# A helical minibinder against photoactive yellow protein

The binder covered a surface of photoactive yellow protein, from Pseudomonadota, where a loop bearing asparagine, phenylalanine and methionine side chains lay beside an exposed strand. The patch offered both nonpolar surface and backbone groups available for hydrogen bonding. The 63-residue minibinder met it with two helices and an N-terminal loop.

Target sequence: MNQITFDMLSLGQTLDKLTNDQLNSLDFGVIGFDNEGMVKVYNAYESKVAGLSLESVIDSDLFNSVAPCMNNFMVAQKFEDAVDTSSELDEIMDYVLTLKMKPTRVKLRLLSSPQFSYSYVVILRS

Starting binder: NLYDSYMERGVTKELIEYKEMEYQIFKRLLDNATDEEDKKLYGRQAENSADFLVFMIEVYLAQ

All structures and outcomes here were predicted by a structural model, and none was verified by experiment. Each mutant was made from the working design, meaning the best one up to that point.

## The N-terminal loop and the contacts around target Val96 and Met101

S5H replaced a serine in the binder's loop that hydrogen-bonded to target Glu80. Versus the working design, the mutant was predicted to bind equally well. Histidine only grazed Glu80, which suggested that the bond had contributed little.

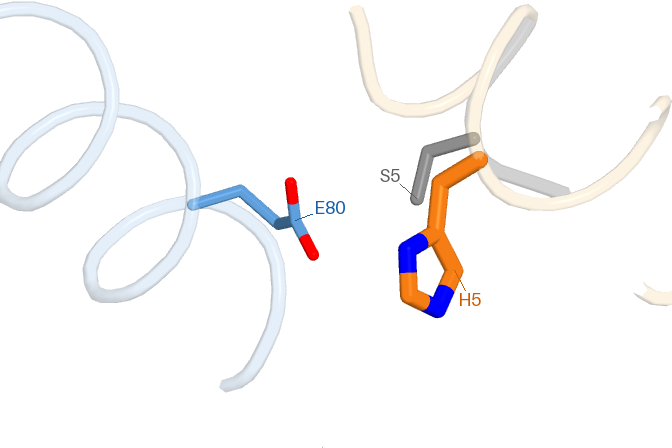
S5H beside target Glu80, with the old side chain gray, the new one orange and the target blue. Dashes in these pictures mark polar contacts in a single prediction; the description keeps to bonds found in a majority of the models.

Y18Q changed a first-helix tyrosine that lay against target Pro68, Cys69 and Met101 and hydrogen-bonded to Thr98. With this substitution, affinity was expected to stay put. Glutamine kept the Pro68 and Met101 contacts, while binder Glu22 traded its bond to Thr98 for contact with Cys69.

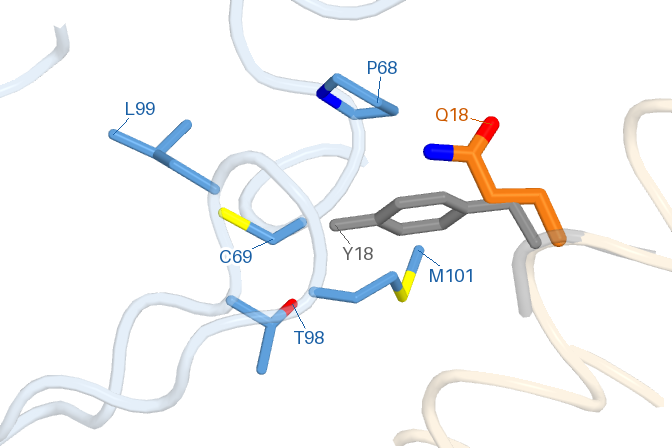
Y18Q among target Pro68, Cys69, Thr98 and Met101.

M21V shortened a first-helix side chain resting on target Met101. The takeaway was that predicted binding held steady. Valine still reached Met101, so a smaller nonpolar group apparently sufficed.

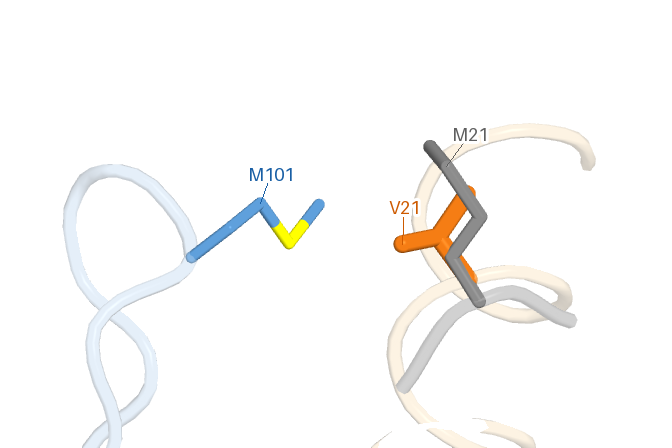
M21V next to target Met101.

In the second helix, Y42M removed a ring that leaned on target Val96. With it in place, modelled binding stayed level. Methionine covered the same valine, suggesting that this contact did not require an aromatic ring.

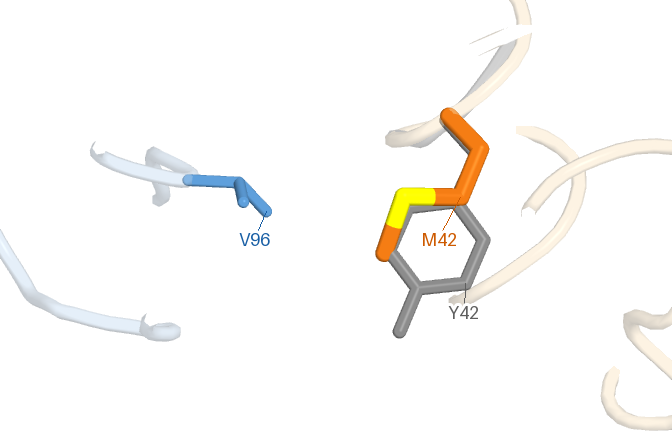
Y42M next to target Val96.

Y18V returned to the tyrosine spanning target Pro68, Cys69, Thr98 and Met101. The mutant was computed to bind about as well as the working design. Valine merely brushed Met101, so the tyrosine's extensive contacts seemed to bring little net benefit. The starting sequence remained the working design.

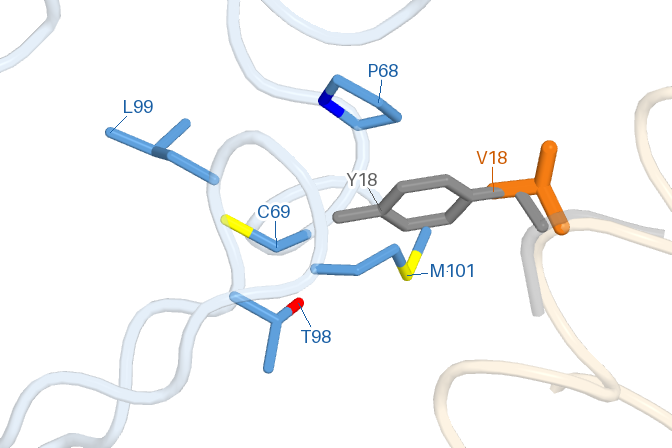
Y18V among target Pro68, Cys69, Thr98 and Met101.

## The second helix across the strand and loop

L41F and F52Y were made together. Binder Leu41 sat against target Asp94, Tyr95, Val96 and Arg105, and binder Phe52 against target Asn71, Asn72 and Phe73. For this pair, affinity was expected to decrease sharply. The model could not place the binder reliably, leaving no contacts to interpret, and the pair was dropped.

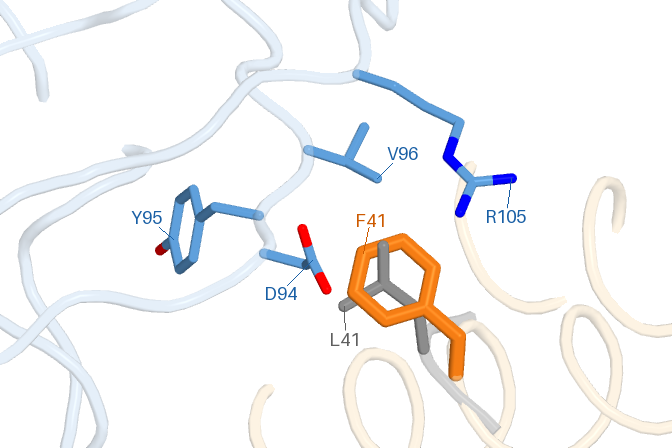
L41F with target Asp94, Tyr95, Val96 and Arg105.

N48D put a charge on a side chain that touched target Asn72 and Met74. Here the verdict was that predicted binding improved. Aspartate added contact with target Phe73 and hydrogen-bonded to the backbone of both Phe73 and Met74. A carboxylate accepts hydrogen bonds through both oxygens, which probably suited the loop's backbone NH groups. N48D was carried forward.

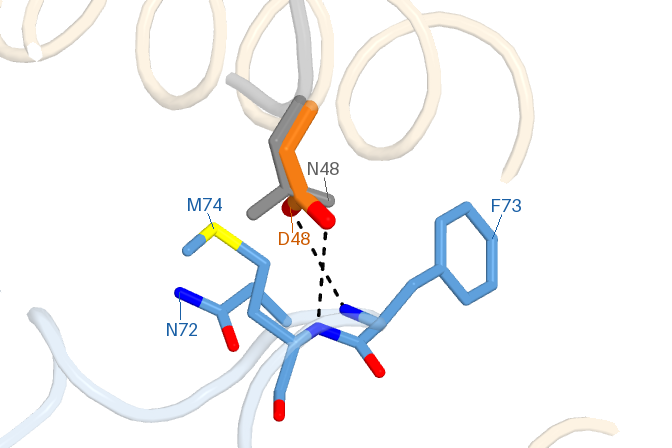
N48D at target Asn72, Phe73 and Met74.

## The first helix near target Pro68 and Thr98

E22D shortened the binder glutamate that hydrogen-bonded to target Thr98. With aspartate there, computed binding stayed level. That bond survived, although binder Tyr18 lost its own to Thr98. The working design kept Glu22.

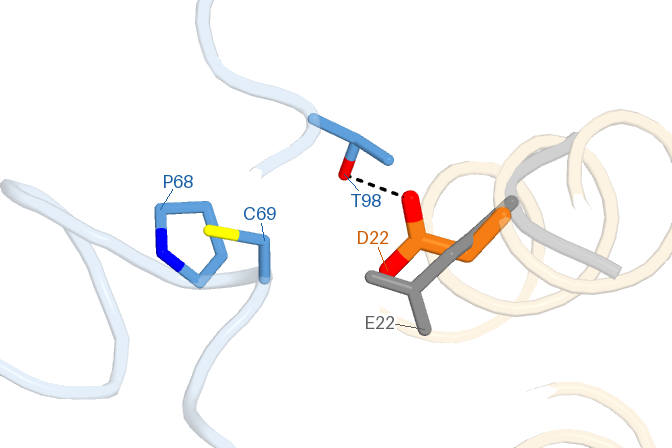
E22D near target Pro68, Cys69 and Thr98.

Y18Q came up again, now with E20K. Binder Tyr18 engaged target Pro68, Cys69, Thr98 and Met101, whereas binder Glu20 had no lasting target contact. Against the working design, this mutant was predicted to bind better. Gln18 rested on Pro68, Lys20 stayed free of the target, and binder Glu22 moved its hydrogen bond from Thr98 to the Cys69 backbone. Y18Q alone had been neutral before N48D, so the charge reversal may have mattered, but it was never isolated. Both substitutions were kept.

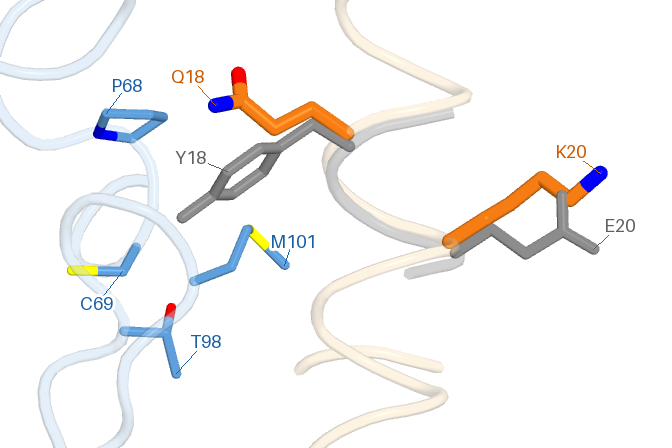
Y18Q and E20K, with target Pro68, Cys69, Thr98 and Met101.

## The N-terminal edge

N1L and L2F altered the binder's tip, where the Asn1 backbone hydrogen-bonded to target Glu80 and Asp84, and Leu2 lay on target Ala76 and Gln77. Given these substitutions, affinity was expected to decrease. Leu1 only skimmed target Asn35 and Glu80, while Phe2 settled on Ala76 and Glu80. The new packing perhaps failed to repay the lost hydrogen bonds, and neither change was kept.

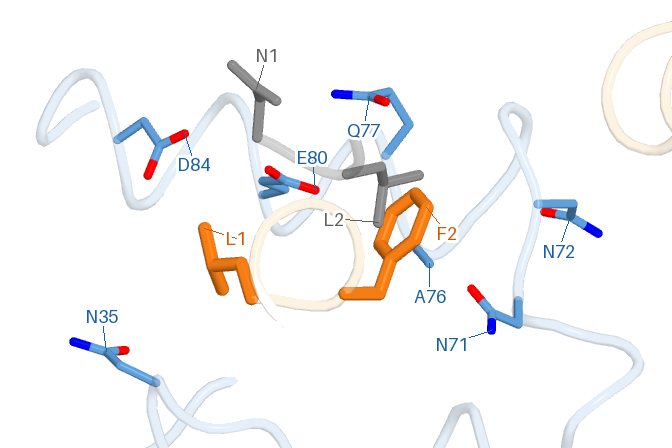
N1L and L2F near target Ala76, Gln77, Glu80 and Asp84, with the old binder superposed on the new pose.

Y3K and L15S changed two peripheral binder residues: Tyr3 had no persistent partner, and Leu15 just reached target Asn64. The upshot was that modelled binding improved. Neither new side chain held the target, but binder Tyr6 gave up its bond to target Asn71, met Phe33 and Asn35, and bonded to the Asn35 backbone. The benefit may have come indirectly, through a repositioned loop. Both substitutions joined the working design.

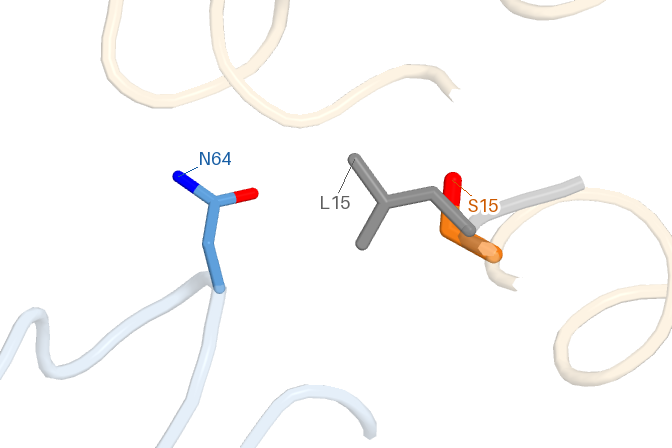
L15S near target Asn64.

## The central face of the two helices

F26L and L41Y changed the binder phenylalanine lying on target Val96 and Thr98, and the leucine against target Asp94, Tyr95, Val96 and Arg105. With both in place, predicted binding fell steeply. No dependable arrangement of the complex emerged, and this mutant alone could not apportion the blame.

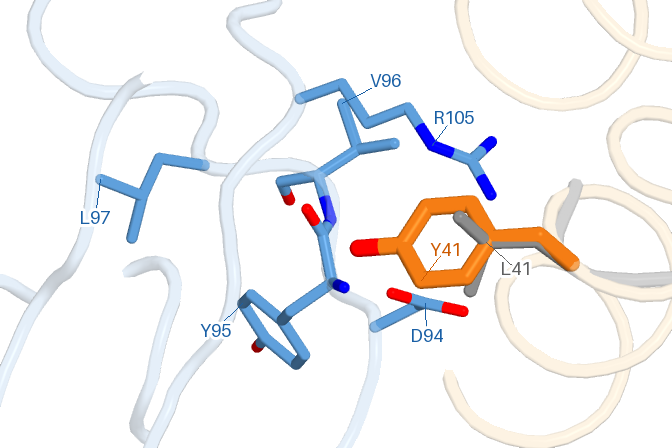
L41Y superposed on the earlier design's pose, with target Asp94, Tyr95, Val96 and Arg105.

F52M exchanged the ring covering target Asn71, Asn72 and Phe73 for a flexible chain. Relative to the working design, it was predicted to bind equally well. Methionine touched the same residues, so nonpolar bulk seemed to be enough. The binder kept Phe52.

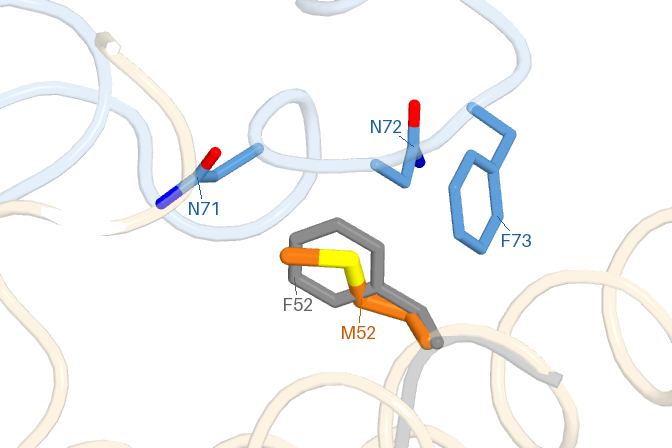
F52M against target Asn71, Asn72 and Phe73.

K19A and D48R replaced two partners of the target backbone: binder Lys19 bonded to Asn71, and binder Asp48 to Phe73 and Met74. In this case, affinity was expected to decrease greatly. Ala19 lost touch with the target, Arg48 lay on target Asn72 and Met74 without the backbone bonds, and the binder shifted. Arginine's side chain donates hydrogen bonds and probably could not stand in for aspartate, though losing the lysine may also have hurt.

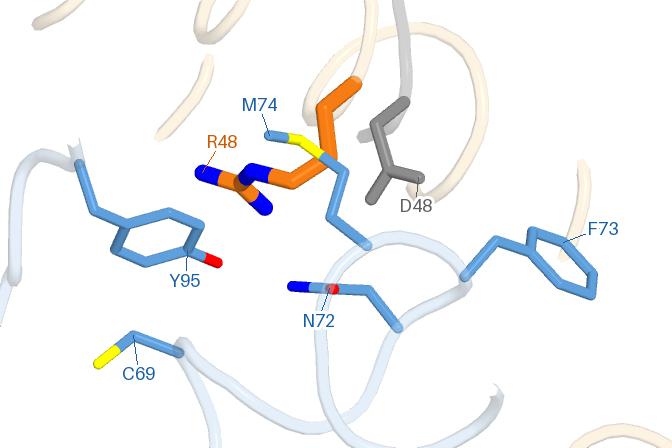
D48R with target Asn72, Phe73, Met74 and Tyr95.

L41H and F52S put polar groups where the leucine met the target's strands and the phenylalanine covered its Asn71 to Phe73 stretch. The takeaway was that computed binding deteriorated. His41 retained target Asp94 and Arg105 but lost Tyr95 and Val96, and Ser52 hardly reached the loop. Reduced nonpolar packing at either site could have been responsible.

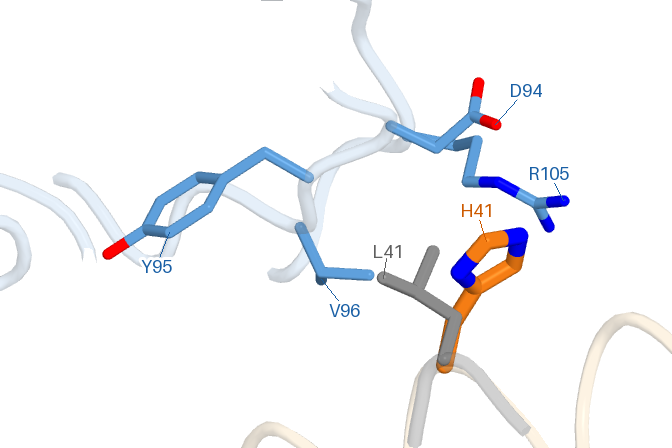
L41H with target Asp94, Tyr95, Val96 and Arg105.

Q18Y and D48N restored two starting residues, replacing the glutamine on target Pro68 and Met101 and the aspartate bonded to target Phe73 and Met74. With the pair in place, modelled binding fell. Tyr18 added a bond to the target Cys69 backbone, but Asn48 made neither of aspartate's backbone bonds. That fitted a role for the carboxylate, although the tyrosine's share could not be separated.

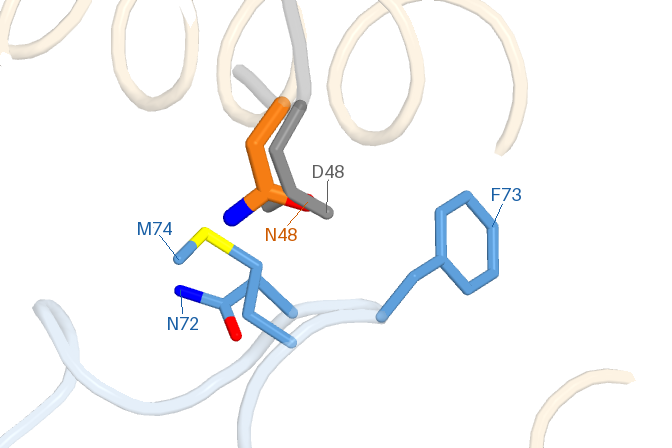
D48N at target Asn72, Phe73 and Met74.

L41F and F52Y then recurred on the updated working design, where the leucine still met target Asp94 to Val96 and Arg105, and the phenylalanine target Asn71 to Phe73. Compared with that design, the mutant was predicted to bind worse. Both new rings kept those contacts, and Tyr52 added a hydrogen bond to Asn71, but binder Asp48 lost both backbone bonds. The extra bulk may have nudged the helix out of its best seating.

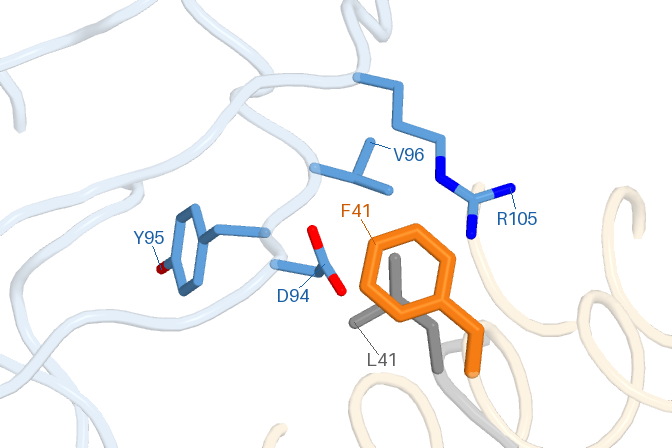
L41F beside target Asp94, Tyr95, Val96 and Arg105.

L41Y by itself replaced the leucine against target Asp94, Tyr95, Val96 and Arg105. With this single substitution, affinity was expected to decrease sharply. The model found no trustworthy placement, so crowding by the large ring was only an inference. Tyrosine here could have accounted for the earlier loss alongside F26L, leaving that substitution's own effect unknown.

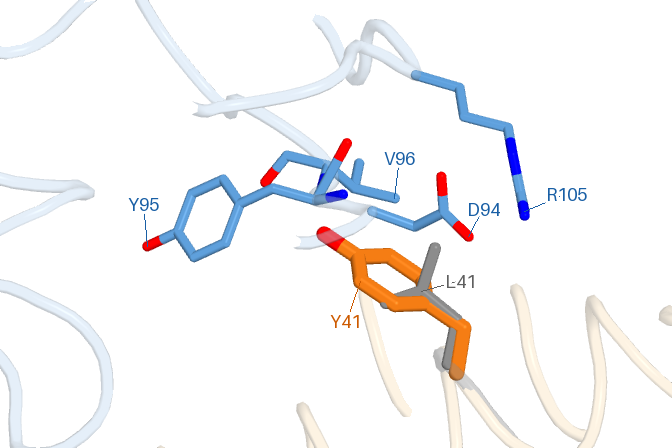
L41Y laid onto the earlier design's pose, beside target Asp94, Tyr95, Val96 and Arg105.

## The whole interface and what it favored

The best design overall carried Y3K, L15S, Y18Q, E20K and N48D. It was predicted to bind far better than the start, with a confidently modelled interface.

Final binder: NLKDSYMERGVTKESIEQKKMEYQIFKRLLDNATDEEDKKLYGRQAEDSADFLVFMIEVYLAQ

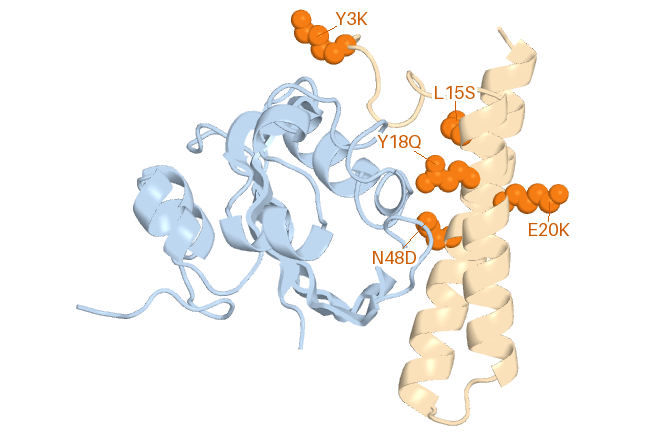
The final complex, with the target pale blue, the binder pale orange and the side chains that differ from the start as orange spheres.

The predictions most clearly favored aspartate at binder position 48, facing the backbone of target Phe73 and Met74, and leucine at 41, against the strands. Position 52 accepted phenylalanine or methionine over the target loop. Binder Phe26 and Gln45 on target Val96, binder Lys19 on the target Asn71 backbone, and the salt bridge from binder Asp38 to target Arg105 also persisted, though none was tested alone.

Binder positions 5, 18, 21, 22 and 42 tolerated the single substitutions tried. At the periphery, the predictions favored two polar pairs, Gln18 with Lys20 and Lys3 with Ser15, the latter accompanied by binder Tyr6 settling near target Phe33 and Asn35. They disfavored tyrosine at 41, along with every paired change that put a ring there, removed the carboxylate at 48, or made the binder's tip bulkier and more hydrophobic.